Scientist: The target is a DUF2513 domain-containing protein from an unclassified Megasphaera, possibly just one domain of it: MRINMDLLRNILLDVADCPAPIVGNSHCFTYPQTSQAEINYHIYLLVNQGYLSGIDASSKTDPYYYLNIGLTLTGQSFLDSVSDDTVWKKTKSYMKEHAIELSFKAISFVATHISTT

The starting design is a 79-residue minibinder: SPSIKEQADALIHAARGKKADVEDDMKENPPGSERGIILEIAKEAAEFILDILEENPDDYYSESILAIILAILAIILKV

Structure prediction before any mutation:
Amino acid sequence: MRINMDLLRNILLDVADCPAPIVGNSHCFTYPQTSQAEINYHIYLLVNQGYLSGIDASSKTDPYYYLNIGLTLTGQSFLDSVSDDTVWKKTKSYMKEHAIELSFKAISFVATHISTT
Amino acid sequence: SPSIKEQADALIHAARGKKADVEDDMKENPPGSERGIILEIAKEAAEFILDILEENPDDYYSESILAIILAILAIILKV
């Protein structure tokens, strides 16, 4: 499954916009034309990176399932670097143009550079 | 925030998944072994949680009751 940069950002934005510190479980996230399997995998990437918190309730039949998902301070900091739509579009374009390998660190570094120039 | 029904449904889903995994793992872990004993306890605990959640209406629960059930389930999920 390929990593979808926009999906990562949209999940973080939705968690940050929730007025409660606990937003729900993995199955509470739905997006148009996006499978639950793809959504769940991207939530796993964000939890594994420490951008989201959650209780690992994964099983053999549902391998990427989290309870009590919330936003961490590290996740908030990352989101701050990519929350502006113009910065985000330029970040994606810059990384593609320069063949920069996808990573959360690279995204944050490029987005911060774009925001300060 | 999630409703009481959404929270209970999530706990049911997690408990069912863990029970199935434990039952599958028991095939490779004899009942008398250390791991086999732990798996039997985890299975019984998951069954107890499911009995409570599936037999009672959603308006029976408070967030405090569901938090206690989640605390027990979180221990089982680490097995």
């Amino acid at each position: 499954m390929r990593i979808n940069m926009d999906l990562l950002r949209n999940i973080l934005l939705d968690v940050a916009d929730c007025p409660a510190p606990i937003v729900g479980n993995s199955h509470c996230f739905t997006y148009p034309q996006t499978s639950q399997a793809e959504i769940n995998y991207h939530i796993y990437l964000l939890v594994n990176q420490g951008y989201l918190s959650g209780i690992d309730a994964s099983s053999k039949t549902d391998p990427y399932y989290y309870l009590n998902i919330g936003l961490t301070l590290t996740g908030q900091s990352f989101l701050d670097s990519v929350s502006d739509d113009t910065v985000w579009k330029k970040t994606k374009s810059y990384m593609k143009e320069h063949a920069i390998e996808l990573s959360f660190k690279a995204i944050s570094f490029v987005a911060t550079h774009i925001s300060t120039t | 925030s999630p409703s009481i029904k959404e929270q209970a449904d999530a706990l049911i889903h997690a408990a069912r998944g863990k029970k199935a995994d434990v039952e599958d793992d028991m095939k490779e872990n004899p009942p008398g072994s250390e791991r086999g004993i732990i798996l039997e306890i985890a299975k019984e605990a998951a069954e107890f949680i499911l009995d409570i959640l599936e037999e009672n209406p959603d308006d029976y629960y408070s967030e405090s009751i569901l938090a206690i059930i989640l605390a027990i389930l979180a221990i089982i999920l680490k097995v």

Where do they meet?

Colleague: Mostly on the target's loops. From the binder's first helix, Ala10 lies against target Asn25, His13 against His27, Asp62 and Tyr65, and Asp21, Asp24 and Asp25 face Lys60. From its third helix, Leu70 and Leu77 meet target Ile55 and Ala57. All structures and outcomes here are computed, not measured.

Scientist: With that design as the parent, would His13Phe/Leu77Val be preferred for engaging the target?

Colleague: No, the parent is predicted to bind far better. The mutant has no reliable placement. Phenylalanine cannot make His13's hydrogen bond to target Asp62, and the shorter valine may not reach target Ala57. Either could be responsible.

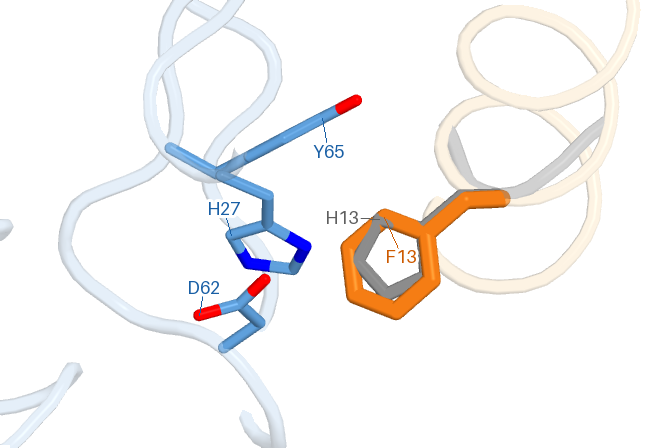
His13Phe overlaid on the parent's pose near His27, Asp62 and Tyr65, with the old side chain gray, the new one orange and target residues blue. Only one of the repeated predictions is pictured each time, with dashes for its possible hydrogen bonds; the text counts only contacts that most of the models share.

Scientist: What is the net effect of Ala10Gln/His13Lys?

Colleague: A large predicted loss, with the binding position uncertain. Lysine could in principle pair with target Asp62, but it lacks histidine's flat ring for packing against His27 and Tyr65. Glutamine may also crowd target Asn25, where alanine fits.

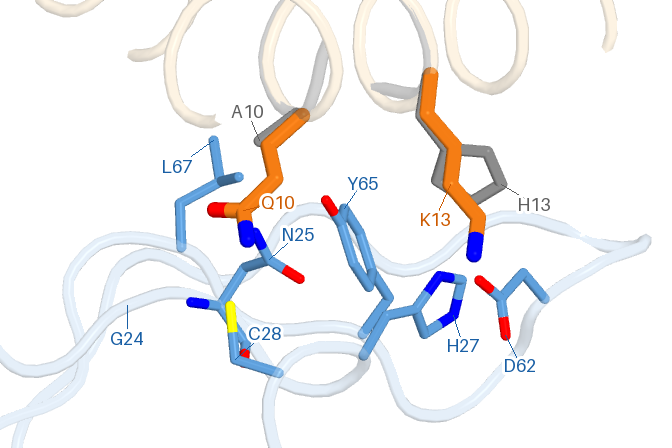
Ala10Gln/His13Lys overlaid on the parent's pose near target Asn25, His27, Asp62 and Tyr65.

Scientist: Any binding benefit from Ala10Thr/Ala14Thr?

Colleague: None; it is a major predicted liability, and no dependable pose emerges. Ala10 rests on target Asn25, while Ala14 grazes Ala57, Tyr65 and Leu67. Threonine branches close to the backbone, so it could both crowd this face and weaken the helix.

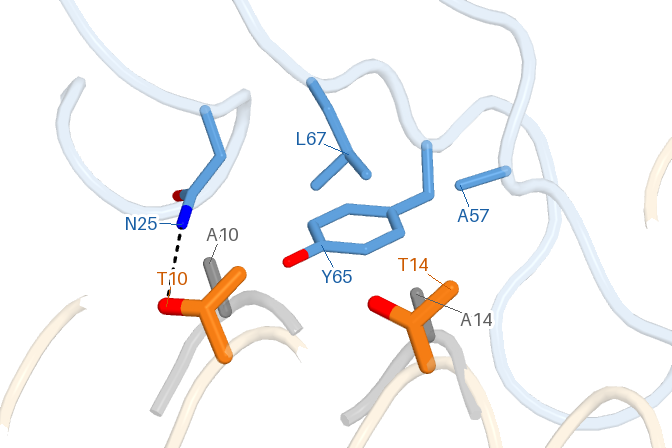
Ala10Thr/Ala14Thr with target Asn25, Ala57, Tyr65 and Leu67.

Scientist: True or false: Asp24Pro/Leu77Arg changes binding very little.

Colleague: False; predicted binding deteriorates sharply, and the docking is unresolved. Proline removes Asp24's salt bridge to target Lys60 and tends to break helices. Arginine brings a charge to where leucine made a nonpolar contact with target Ala57.

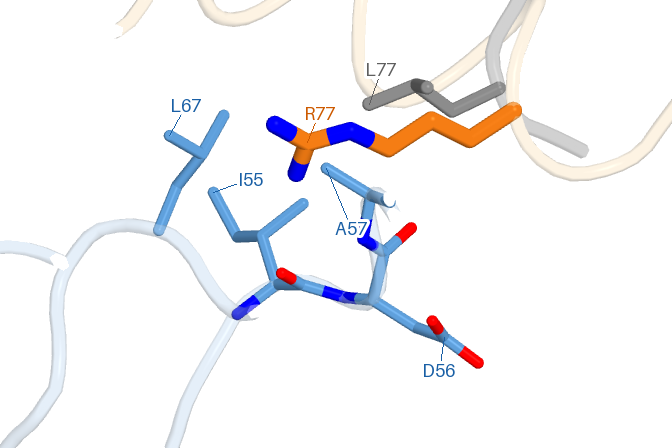
Leu77Arg overlaid on the parent's pose near target Ile55, Asp56, Ala57 and Leu67.

Scientist: Would Asp24Trp/Leu70His be preferred over the parent?

Colleague: No, the parent is strongly favored in the predictions, which cannot place this mutant with confidence. Tryptophan cannot form the salt bridge to target Lys60, and polar histidine is probably a poorer partner than leucine for target Ile55.

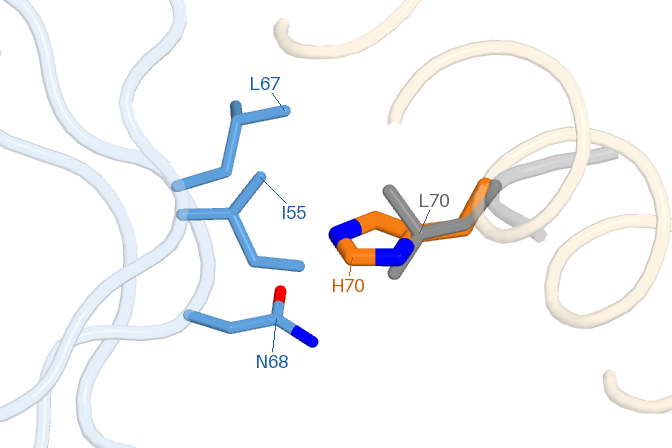
Leu70His overlaid on the parent's pose near target Ile55, Leu67 and Asn68.

Scientist: What does Pro2Val/Ala10Thr do to binding overall?

Colleague: It causes a large computed loss, without a trustworthy pose. Pro2 only brushes target Ile22, Val23 and Gly24. Threonine replacing Ala10 beside target Asn25 has now featured in two poor mutants, which makes it a suspect, though it is never tested alone.

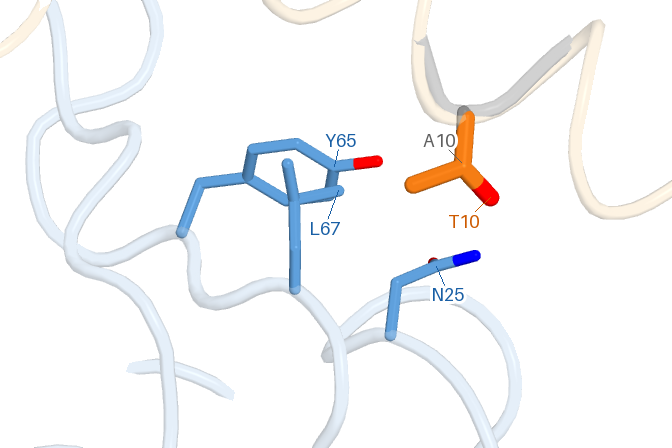
Ala10Thr overlaid on the parent's pose near target Asn25, Tyr65 and Leu67.

Scientist: Does Leu11Asp/Asp24Asn offer any benefit?

Colleague: None. It is predicted to do serious harm, and its placement is doubtful. Asparagine keeps Asp24's shape but loses the charge that attracts target Lys60. Leu11 makes only slight contact with target Leu67, but aspartate there could disturb a nonpolar patch or the binder's own fold.

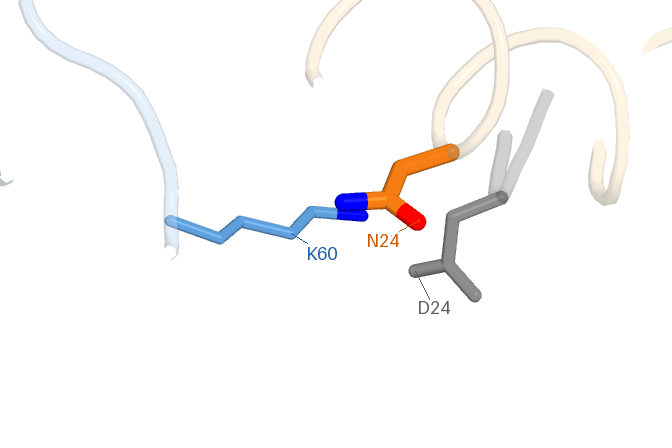
Asp24Asn overlaid on the parent's pose beside target Lys60.

Scientist: True or false: Leu11Ala/Asp24Glu makes little difference.

Colleague: False; modelled binding falls steeply, again with no settled pose. Glutamate keeps the negative charge, so charge at position 24 is not enough to preserve this mutant. Its extra length may suit target Lys60 poorly, or trimming Leu11 may remove packing the binder needs.

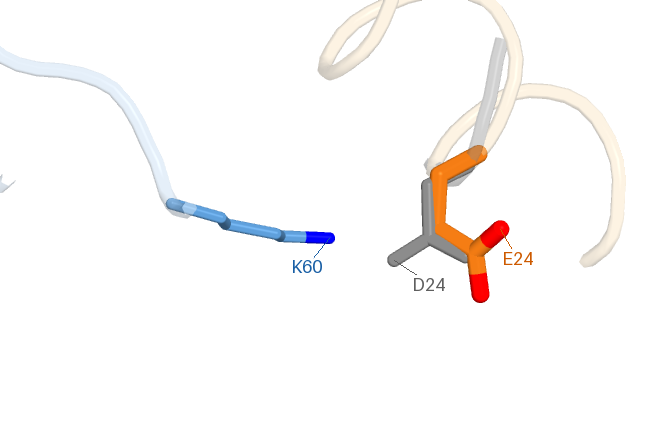
Asp24Glu beside target Lys60.

Scientist: Would Ser1Lys/Asp21Tyr engage the target better than the parent?

Colleague: No, the parent is expected to bind much better, and the mutant's position is unclear. Ser1 just skims target Cys18, Ala20 and Ile22. Asp21 nestles against target Ser59 and Lys60 and hydrogen-bonds to the Lys60 backbone, an arrangement a bulky tyrosine would probably struggle to copy.

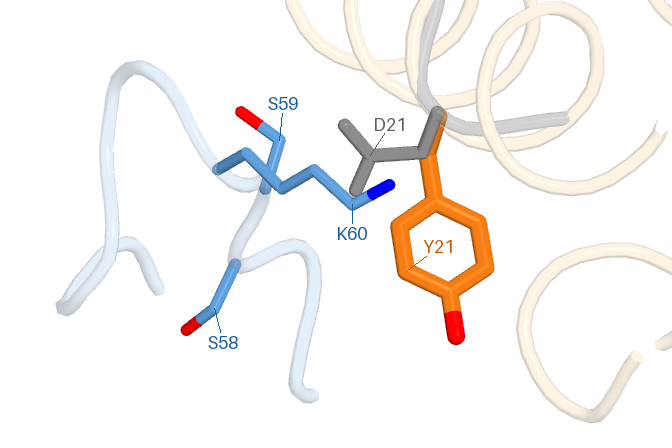
Asp21Tyr overlaid on the parent's pose near target Ser58, Ser59 and Lys60.

Scientist: What is the net effect of His13Arg/Asp25Lys?

Colleague: A predicted loss, less severe than the earlier ones, though the pose is still uncertain. Lysine replaces Asp25's salt bridge partner for target Lys60 with a like charge. Arginine could pair with target Asp62, but may be too long for histidine's niche.

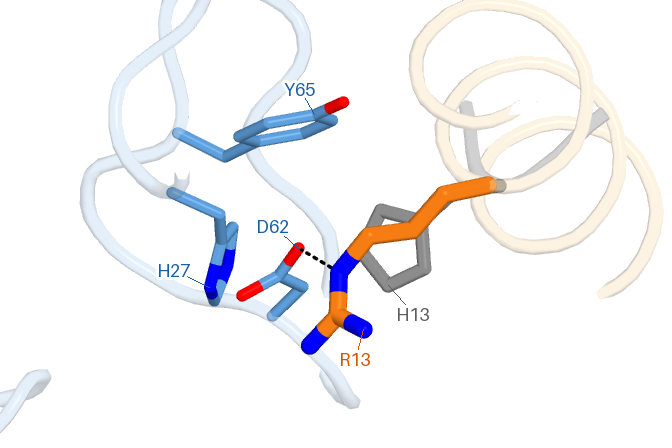
His13Arg with target His27, Asp62 and Tyr65.

Scientist: Any binding benefit from Ala45Ser/Asn56Ile?

Colleague: Yes, a predicted benefit, and this mutant becomes the parent. Binder position 45 is in the second helix and 56 in a loop. Neither touches the target consistently, before or after, so contacts don't explain the gain. An effect on the binder's own shape is possible.

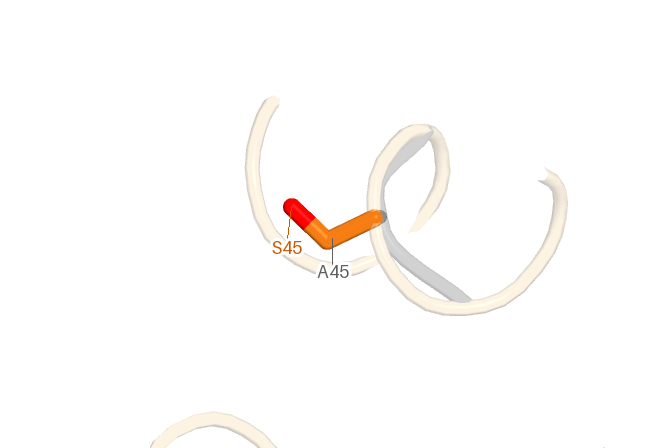
Ala45Ser, with no target residue close enough to draw.

Scientist: True or false: against this new parent, Ala10Asp/Leu11Ile changes binding very little.

Colleague: False; predicted binding deteriorates greatly. Asp10 keeps the packing on target Asn25, adds a hydrogen bond to it and reaches Leu67. But Ile11 loses the light touch on Leu67, Pro2 no longer packs on target Gly24, and His13 loses its packing on target His27 and Asp62. The new bond seems to come at the price of a poorer fit along the helix.

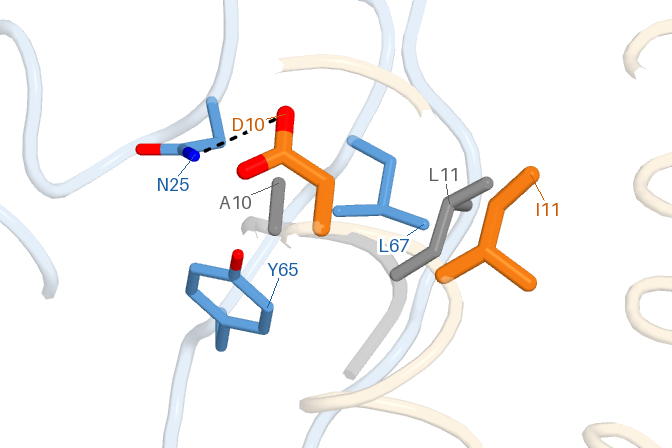
Ala10Asp/Leu11Ile with target Asn25, Tyr65 and Leu67.

Scientist: Would His13Arg/Asp24Val be preferred over the parent?

Colleague: No, the parent is far ahead in predicted binding, and the mutant finds no convincing pose. Both the histidine ring beside target Asp62 and Asp24's salt bridge to target Lys60 are gone. Every replacement at either position has fared poorly, although always alongside another mutation.

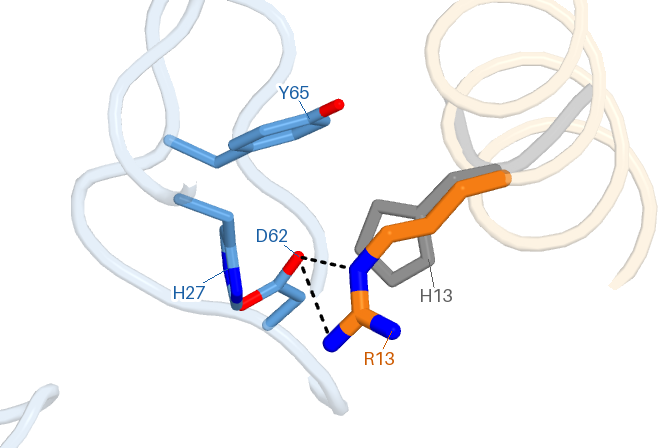
His13Arg beside target His27, Asp62 and Tyr65.

Scientist: What is the net effect of Pro2Ile/Tyr61Phe?

Colleague: A net predicted gain, so both mutations carry forward. In the parent, Pro2 now lies against target Val23 and Gly24; isoleucine keeps only Gly24. Binder position 61, in a loop, has no lasting target contact with either ring. The contacts offer no clear reason, and neither mutation can take sole credit.

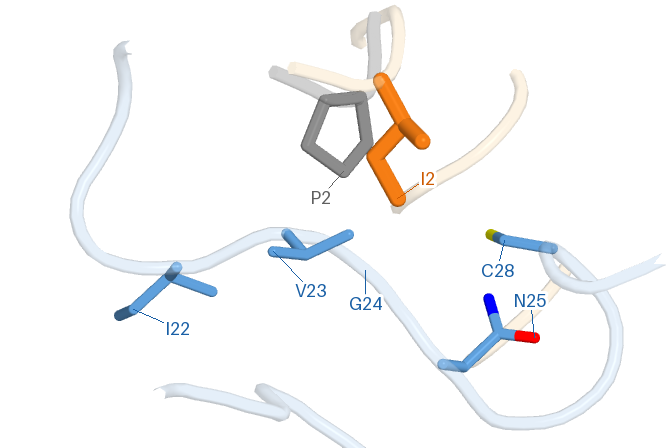
Pro2Ile with target Ile22, Val23, Gly24, Asn25 and Cys28.

Scientist: Is there any benefit from Ser1Leu/Ala14Leu?

Colleague: None; it is a heavy predicted liability with no reliable docking. Ser1 sits at the fringe, near target Cys18, Ala20 and Val23. Ala14 lightly touches target Ala57, Tyr65 and Leu67. Leucine might seem suited to such neighbors, but together with the threonine mutant, this suggests there is little room.

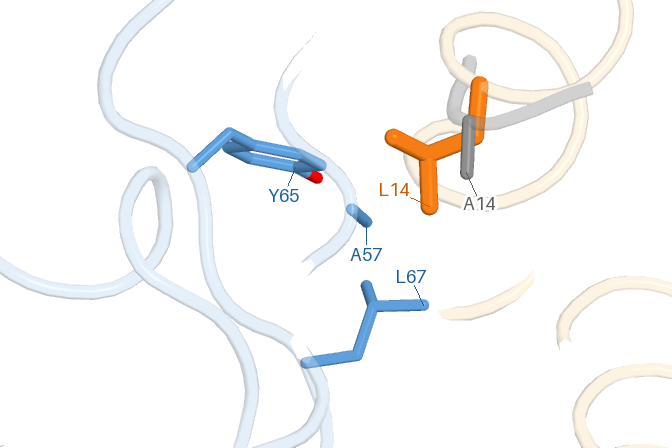
Ala14Leu with target Ala57, Tyr65 and Leu67.

Scientist: True or false: Ala10Ser/Gly17Gln leaves binding about the same.

Colleague: False; computed binding drops sharply, and the pose is in doubt. Serine adds only a hydroxyl beside target Asn25, though it favors helices less than alanine does. Gly17 passes close to target Ser59, where glutamine's side chain could hold the helix away.

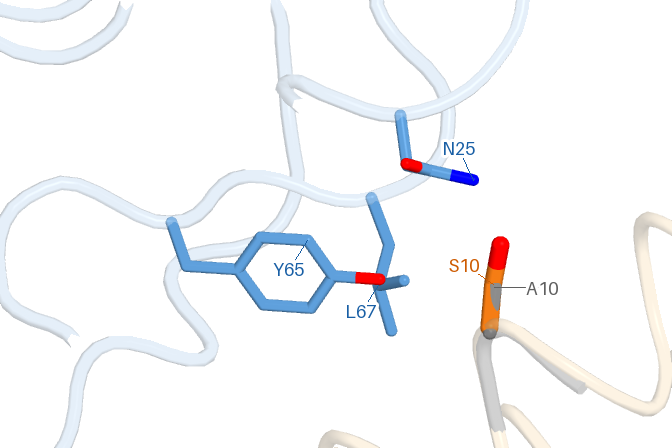
Ala10Ser overlaid on the parent's pose near target Asn25, Tyr65 and Leu67.

Scientist: Would Asp51Phe/Glu63His be preferred over the parent?

Colleague: Yes, it is predicted to bind better and becomes the parent. These positions, in the binder's second and third helices, make no steady target contact in either form. Elsewhere, binder Gln7 gains a hydrogen bond to target Asn68. Removing the acidic side chains may subtly change how the binder sits, but that is an inference.

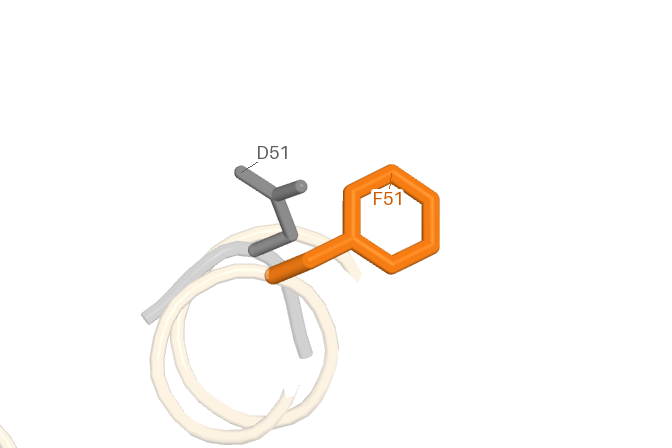
Asp51Phe, with no target residue near enough to show.

Scientist: Which design is best overall?

Colleague: That last one, carrying Pro2Ile/Ala45Ser/Asp51Phe/Asn56Ile/Tyr61Phe/Glu63His. It is predicted to bind far better than the start, with a confidently modelled interface: SISIKEQADALIHAARGKKADVEDDMKENPPGSERGIILEIAKESAEFILFILEEIPDDYFSHSILAIILAILAIILKV

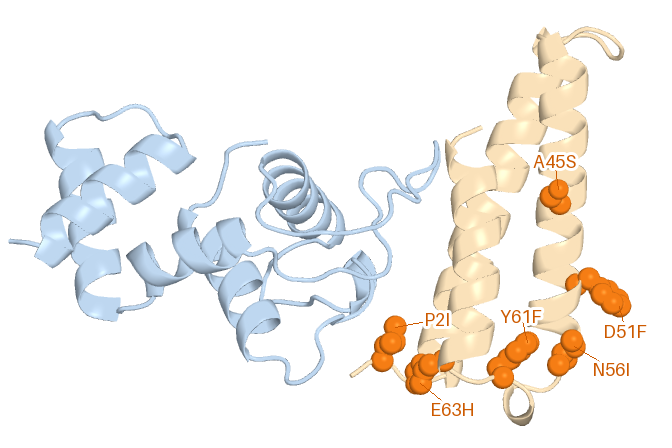
The final complex, with the target pale blue, the binder pale orange and side chains that differ from the start as orange spheres.

Scientist: So what does this target want from a binder?

Colleague: The predictions favor histidine at binder position 13, packing against target His27, Asp62 and Tyr65 and hydrogen-bonding to Asp62. They favor aspartates around target Lys60, with 21 bonding to its backbone and 24 and 25 forming salt bridges. Leucines at 70 and 77 supply nonpolar packing on target Ile55 and Ala57, and Gln7 provides a polar partner for target Asn68.

They also favor keeping Ala10, Ala14 and Gly17 small, and retaining Leu11. Avoid adding bulk along that face, removing or reversing the charges near target Lys60, or making the leucines polar. Since the mutations all come in pairs, these individual preferences remain inferences. The predicted gains come from changes at the edge of the interface or away from it, with the central side chains left intact.